# Shaping a nanobody to a Halococcus PemK family protein

How can one binder satisfy a surface that mixes greasy rings with charged and hydrogen-bonding groups? On this PemK family protein from Halococcus, strands carrying tryptophan, arginine and threonine lie beside loops carrying tyrosine, proline and another arginine. Covering the rings sheds water favorably, but burying a polar group without a partner has a cost.

Target sequence: MTYQRGDVIWAVDPYRSGSNSRPWVLISNDSLPYADSEYIAMILTTKSHPGNRRLTASDWEYGGSPRTSYISPWTVGTIKHDQTRTVQGRLGVGVVEEVVGELESYIEAEESA

Starting nanobody (VHH): QVQLVESGGGLVQAGGSLRLSCAASRSIDTFVIIGWYRQAPGKQRELVADIFLNGVARYADSVKGRFTIARDNAKNTAYLQMNSLKPEDTAVYYCNAYDEDLGDGELWGQGTQVTVSS

Predicted starting complex, target first:
Amino acid sequence: MTYQRGDVIWAVDPYRSGSNSRPWVLISNDSLPYADSEYIAMILTTKSHPGNRRLTASDWEYGGSPRTSYISPWTVGTIKHDQTRTVQGRLGVGVVEEVVGELESYIEAEESA
Amino acid sequence: QVQLVESGGGLVQAGGSLRLSCAASRSIDTFVIIGWYRQAPGKQRELVADIFLNGVARYADSVKGRFTIARDNAKNTAYLQMNSLKPEDTAVYYCNAYDEDLGDGELWGQGTQVTVSS
């Protein structure tokens, strides 16, 4: 396993035709059953949609983006290691925890009765 | 369409130097990474060196200390200075870039042959 949680990696999008890659932030941990060859990830996009988390320079441990970029917390996929091309940088623990929390808020069961 | 054009390849004796250039057909300001891969006959394409938009560079272990990558945003060009060349460096060298836009976001040049004779 060469990438870790918070890495922003470029990988082929498994849901698009063609071979173009796009950036994804890795959010999975080592408890994932195939963690040595797979990742759970959220897309990065330059589009400002409601609910997207805007990234600033302070969100990056290293690397960065020339344009304003966002994480889409509900646009989640499984990325296989052999689909990865390169790493663009790494996001800090704080922003990763924020977007994981936002994903959880969309999928948690409601407890009201 | 963005095009990447490599130049500077050729035949050189072991111990010699070459400088590769990769010229882009437009501004490289949106290229998060630009760099070089190489492919020798019968081998898989491998990363040689690349450089972030902020100037931080990465190198394959096999070329560290011998190769230097730079980008010149004013000329829309990246350069690979290759010193102390070895026969094992013989390959087709491809310029590669990752543009933040997702259309043809992963960009490749046509390649330039580098041949190092012993």

Numbering is sequential along each chain, with no antibody scheme. All structures and binding changes here are computed, not measured. Each trial alters the nanobody and is compared with the incumbent, the best design so far, initially the starting sequence.

## Trial 1: Ile33Phe and Arg58Ala

Q: Ile33 in CDR1 grazes target Thr86, Val87 and Gln88, while Arg58 in CDR2 hydrogen-bonds to target Thr86 and the Val87 backbone. Should Ile33Phe with Arg58Ala go into affinity maturation?

A: No; the pair is predicted to undermine binding. The variant cannot be placed reliably. Alanine cannot make arginine's side-chain bonds, but either substitution could be responsible.

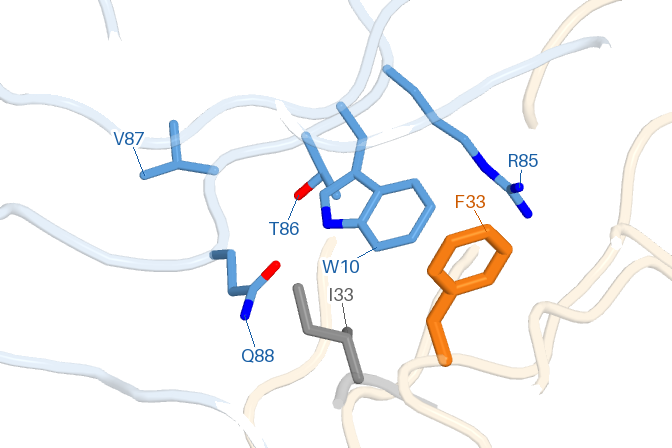
Ile33Phe beside target Thr86, Val87 and Gln88, with the old side chain gray, the new one orange and target residues blue. These views use one predicted model apiece and draw its polar contacts as dashes; some don't hold up in repeat predictions, and the text doesn't count them.

## Trial 2: Thr30Val

Q: Thr30 in CDR1 rests against target Arg67. If we make Thr30Val, do we lose affinity?

A: Yes, predicted affinity falls, and the binding position becomes uncertain. Valine keeps threonine's shape with a methyl in place of the hydroxyl, so polarity may matter here.

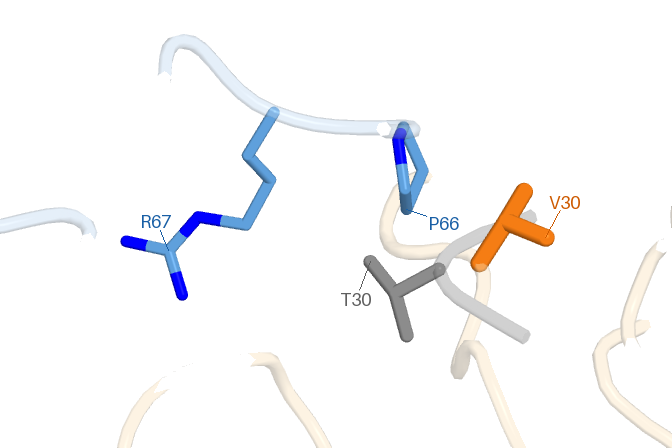
Thr30Val near target Pro66 and Arg67.

## Trial 3: Glu100Lys

Q: Glu100 in CDR3 lies against target Thr46, Ser65, Pro66 and Arg67, hydrogen-bonding to Ser65, Ser69 and the Arg67 backbone. Does Glu100Lys retain, exceed or fall short of the incumbent's binding?

A: It is predicted to fall short, and no dependable complex emerges. Lysine cannot accept hydrogen bonds as glutamate does, and Arg67 may repel its positive charge.

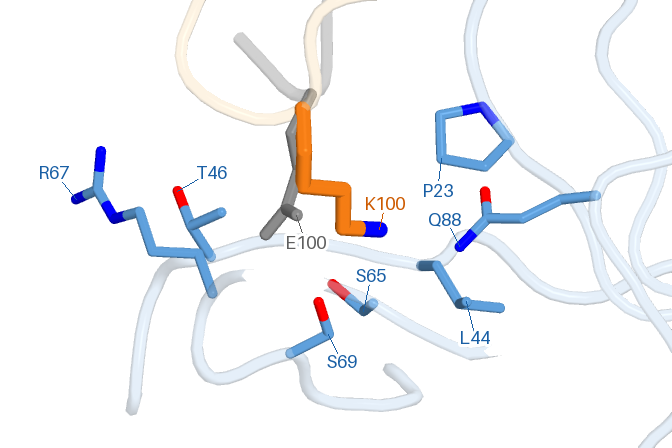
Glu100Lys among target Thr46, Ser65, Arg67 and Ser69.

## Trial 4: Arg58Asn

Q: Arg58 reaches from CDR2 to bond with target Thr86 and Val87. Verdict on Arg58Asn?

A: Detrimental to predicted binding, with the docking left unresolved. Asparagine can donate hydrogen bonds but is probably too short to reach the same partners.

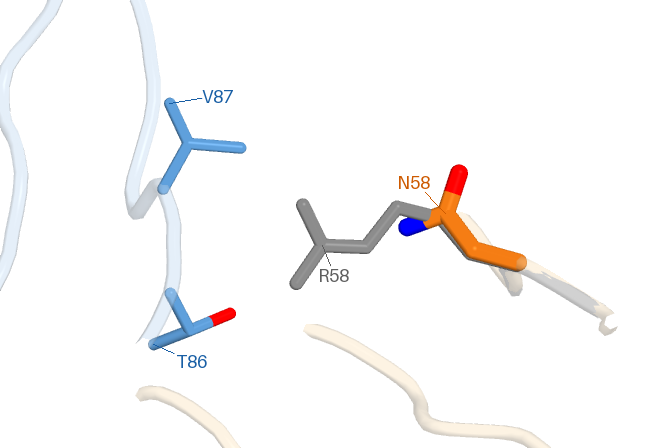
Arg58Asn near target Thr86 and Val87, with the variant overlaid on the earlier design's pose.

## Trial 5: Thr30Ile and Arg58Leu

Q: Thr30 touches target Arg67, and Arg58 bonds to the target's Thr86–Val87 stretch. Should Thr30Ile with Arg58Leu advance?

A: No; modelled binding weakens, and the placement is unreliable. Both substitutions trade polar groups for hydrocarbon, and this trial cannot divide the blame.

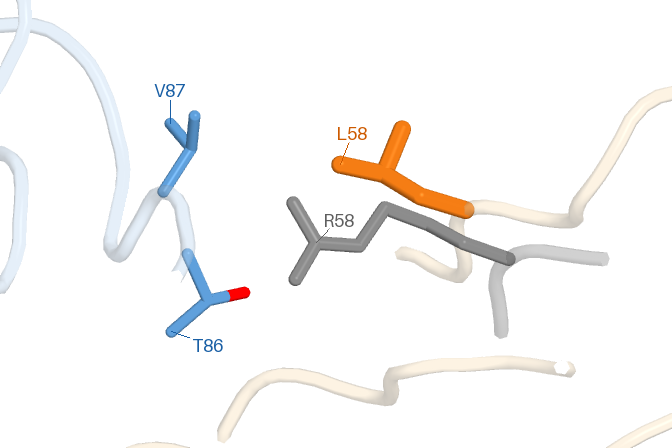
Arg58Leu beside target Thr86 and Val87.

## Trial 6: Val32Gly and Asp101Trp

Q: Val32 in CDR1 nestles against target Trp10, Pro66 and Gln88, and Asp101 in CDR3 forms a salt bridge with target Arg67. Do Val32Gly and Asp101Trp together cost affinity?

A: Yes, computed affinity drops, without a trustworthy structure. Removing a nonpolar side chain, breaking a charge pair, or both could explain it.

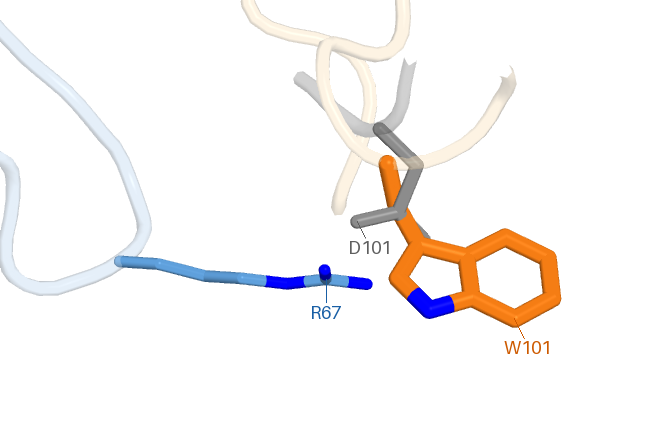
Asp101Trp near target Arg67, with the variant superimposed on the earlier design's pose.

## Trial 7: Thr30Ile

Q: Thr30 sits against target Arg67. Determine how Thr30Ile alone compares with the incumbent.

A: It falls short in predicted binding and has no well-defined pose. Valine and isoleucine both lack the hydroxyl, which suggests that it helps, although the starting model shows no bond from it to the target.

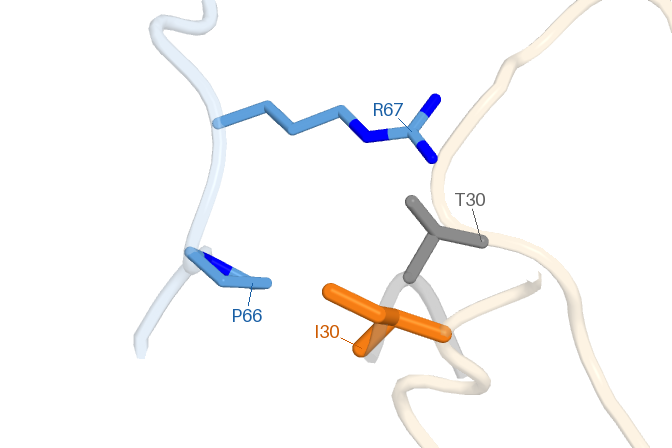
Thr30Ile near target Pro66 and Arg67.

## Trial 8: Ile33Leu

Q: Ile33 only brushes target Thr86, Val87 and Gln88. Verdict on Ile33Leu?

A: Detrimental, by prediction, and the arrangement of the complex is uncertain. Such light contacts do not explain why merely moving a methyl branch should matter.

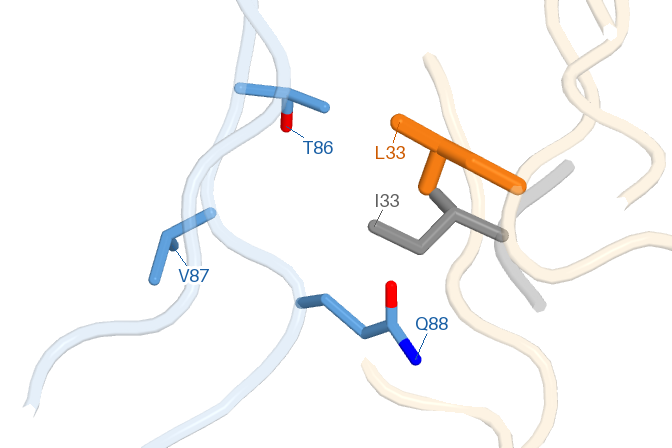
Ile33Leu beside target Thr86, Val87 and Gln88.

## Trial 9: Phe52Trp

Q: Phe52 in CDR2 presses against target Tyr62, Gly63 and Gln88. Should Phe52Trp go forward?

A: No; it is expected to undermine binding, and the model finds no secure placement. The larger, more polar indole may fit poorly between the target's loop and strand.

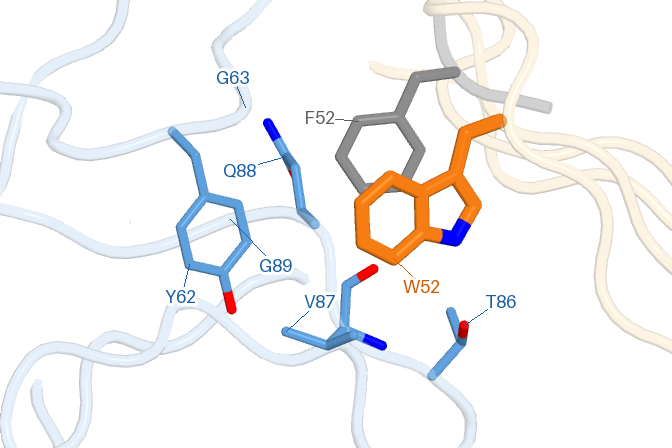
Phe52Trp among target Tyr62, Gly63, Val87 and Gln88.

## Trial 10: Glu106Tyr

Q: Glu106 in CDR3 hydrogen-bonds to target Ser21 and lies against target Arg85 in a salt bridge. If we make Glu106Tyr, do we lose affinity?

A: Yes, modelled affinity falls, leaving the pose in doubt. Neutral tyrosine cannot keep the salt bridge, a plausible cause.

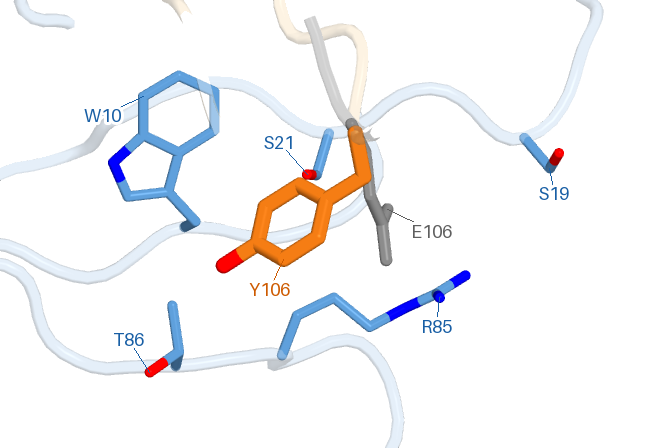
Glu106Tyr near target Ser21 and Arg85, with the variant overlaid on the earlier design's pose.

## Trial 11: Glu100Trp

Q: Glu100 contacts target Thr46 and Pro66 and bonds to Ser65, Ser69 and the Arg67 backbone. Does Glu100Trp retain, exceed or fall short of the incumbent's binding?

A: It far exceeds it in predicted binding and becomes the incumbent. Trp100 settles against target Trp10, Pro23, Pro66, Arg67 and Gln88. Nanobody Thr30 now meets target Pro66, and Phe52 gains target Val87 and Gly89, while Arg58 loses its bonds to target Thr86 and Val87, and Glu106 its bond to target Ser21.

Burying a broad ring against tryptophan and prolines probably outweighs the lost hydrogen bonds. Lysine also gives up glutamate's chemistry, but brings no such ring.

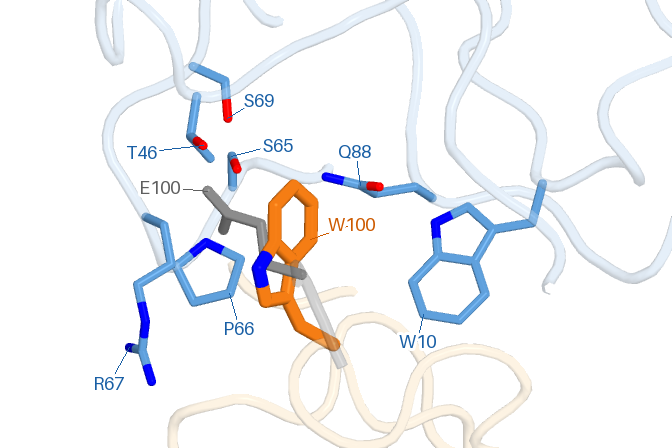
Glu100Trp among target Trp10, Pro66, Arg67 and Gln88.

## Trial 12: Thr30Gln and Asn54Leu

Q: Thr30 now touches target Pro66. Asn54 in CDR2 lies against target Tyr62 and Gly63, hydrogen-bonding to the Gly63 backbone. Verdict on Thr30Gln with Asn54Leu?

A: Strongly detrimental to predicted binding, with no reliable complex. Leucine's side chain cannot hydrogen-bond, and glutamine may crowd Pro66; neither effect is isolated.

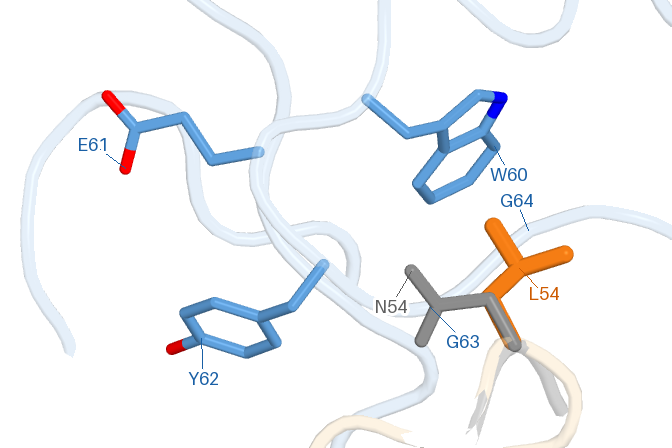
Asn54Leu near target Tyr62 and Gly63, with the variant superimposed on the earlier design's pose.

## Trial 13: Tyr98Gln

Q: Tyr98 in CDR3 covers target Trp10, Arg85 and Thr86 and hydrogen-bonds to the Arg85 backbone. Should Tyr98Gln enter the maturation round?

A: No; computed binding weakens. Gln98 keeps only Thr86, and nanobody Val32 loses target Trp10. A new bond from the nanobody's Gly103 backbone to target Ser21 apparently cannot make up for the missing aromatic surface.

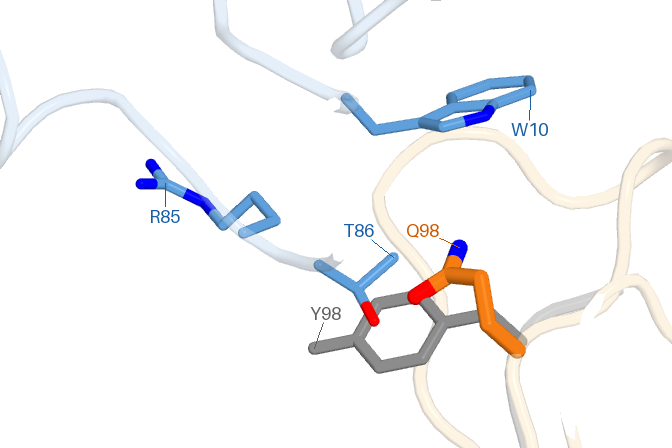
Tyr98Gln beside target Trp10, Arg85 and Thr86.

## Trial 14: Phe52Tyr

Q: Phe52 now spans target Tyr62, Gly63, Val87, Gln88 and Gly89. Do we lose affinity with Phe52Tyr?

A: Yes, predicted affinity falls. Tyr52 touches the same residues, and nanobody Asp104 gains contact with target Ser21, so the contacts do not explain the loss. As with tryptophan, extra bulk or an unpartnered polar group may be unwelcome.

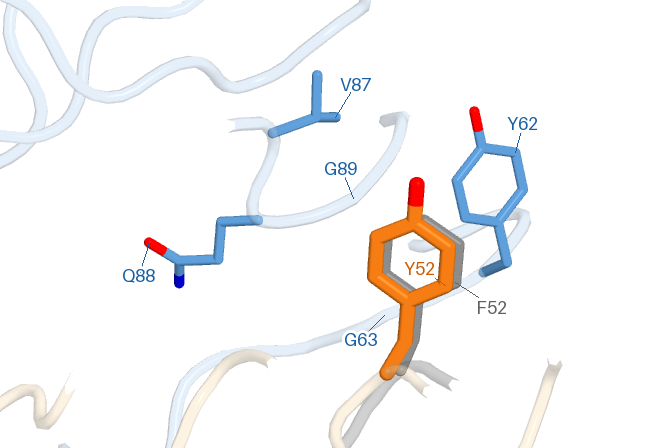
Phe52Tyr among target Tyr62, Gly63, Val87, Gln88 and Gly89.

## Trial 15: Leu53Gln and Tyr98Gly

Q: Leu53 in CDR2 lies along target Gly64, Ser65 and Pro66, while Tyr98 covers target Trp10, Arg85 and Thr86. Determine how Leu53Gln with Tyr98Gly compares with the incumbent.

A: It falls far short in modelled binding and cannot be docked dependably. Losing the Tyr98 ring probably contributes, given Tyr98Gln, but the share due to Leu53Gln is unknown.

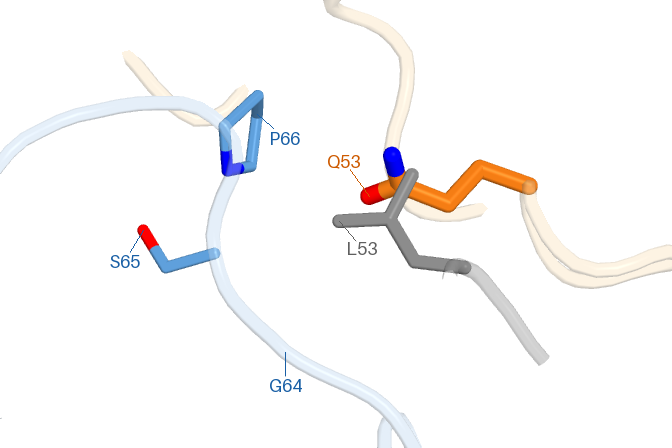
Leu53Gln beside target Gly64, Ser65 and Pro66.

## Trial 16: Asn54Asp

Q: Asn54 touches target Tyr62 and Gly63 and bonds to the Gly63 backbone. Verdict on Asn54Asp?

A: Beneficial to predicted binding, and it joins Trp100 in the incumbent. Asp54 keeps the same contacts. Nanobody Gly103 gains a backbone-to-backbone bond with target Ser21, while Val32 loses target Trp10 and Tyr98 loses its bond to the target's Arg85 backbone. A carboxylate may accept the Gly63 hydrogen bond more strongly than an amide, though the contacts do not settle the cause.

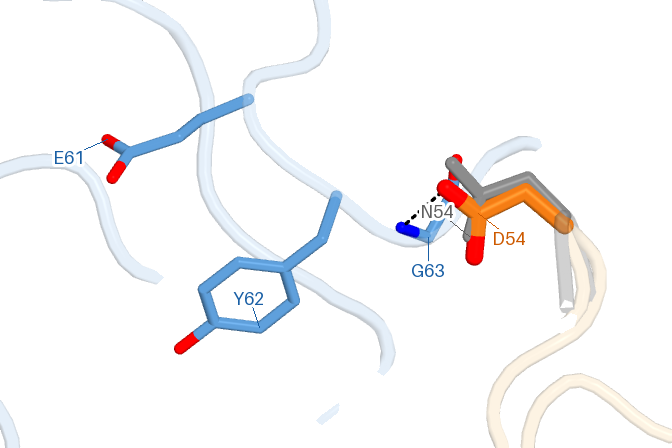
Asn54Asp beside target Glu61, Tyr62 and Gly63.

## Trial 17: Asp29Thr and Ile33Arg

Q: In CDR1, Asp29 skims target Pro66, and Ile33 skims target Thr86 and Val87. Should Asp29Thr with Ile33Arg go forward?

A: Yes; the pair is predicted to boost binding, and both enter the incumbent. Thr29 remains marginal, whereas Arg33 hydrogen-bonds to Thr86 and rests on Val87, the stretch Arg58 once held. Arginine offers reach and hydrogen-bond donors that isoleucine, leucine and phenylalanine lack. That is a plausible explanation, but neither substitution is tested alone.

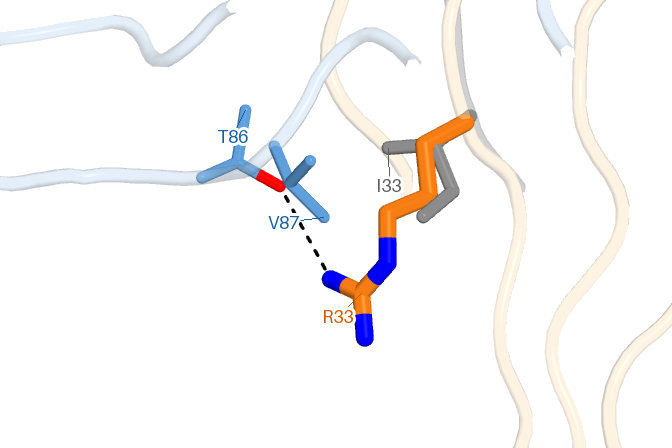
Ile33Arg beside target Thr86 and Val87.

## Trial 18: Leu53Gly and Asp101Ser

Q: Leu53 lines target Gly64, Ser65 and Pro66, and Asp101 pairs with target Arg67. If we make Leu53Gly and Asp101Ser, do we lose affinity?

A: Yes, predicted affinity falls sharply. Neither new residue keeps a consistent hold on the target. Nanobody Arg33 also loses its packing against target Val87, and Phe52 against target Gly63. Releasing both sides of the target's Gly64–Arg67 loop probably loosens the interface, though the two effects cannot be separated.

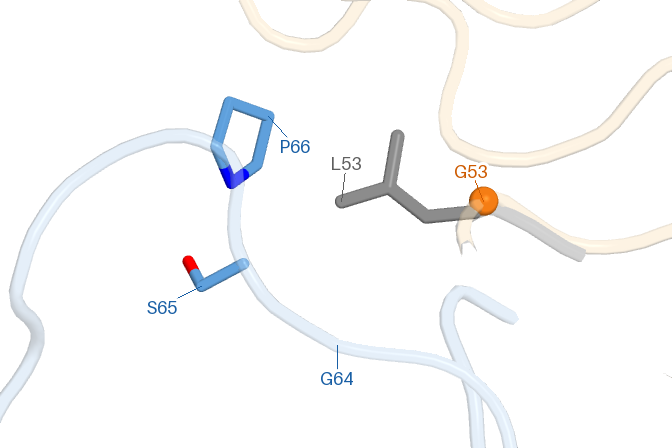
Leu53Gly beside target Gly64, Ser65 and Pro66.

## What this target wants from a binder

The best design comes from trial 17 and carries Asp29Thr, Ile33Arg, Asn54Asp and Glu100Trp. Its predicted binding far exceeds that of the start, and its interface is modelled with confidence.

Final nanobody: QVQLVESGGGLVQAGGSLRLSCAASRSITTFVRIGWYRQAPGKQRELVADIFLDGVARYADSVKGRFTIARDNAKNTAYLQMNSLKPEDTAVYYCNAYDWDLGDGELWGQGTQVTVSS

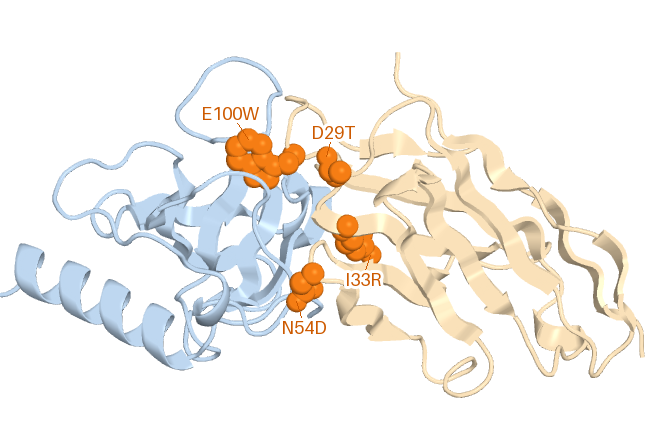
The final complex, with the target pale blue, the nanobody pale orange and side chains that differ from the start as orange spheres.

The predictions favor an aromatic center: nanobody Trp100 against target Trp10, Thr46, Pro66 and Arg67, Tyr98 over target Trp10, Arg85 and Thr86, and Phe52 between target Tyr62 and Val87. Nonpolar Val32 and Leu53 on the nanobody flank target Pro66, although both are changed only in paired trials.

Around this center, the favored design matches polar groups to partners. Its Asp54 bonds to the target's Gly63 backbone, Arg33 to target Thr86, Arg58 to target Tyr62, and the Gly103 backbone to target Ser21. Its Asp101 and Asp104 form salt bridges with target Arg67 and Arg85, respectively.

The predictions disfavor lysine at nanobody position 100, enlarging Phe52, removing the Tyr98 ring, and stripping Leu53 and Asp101 together. In the starting design, they also disfavor hydrocarbon in place of Thr30, leucine at 33, asparagine at 58 and tyrosine at 106.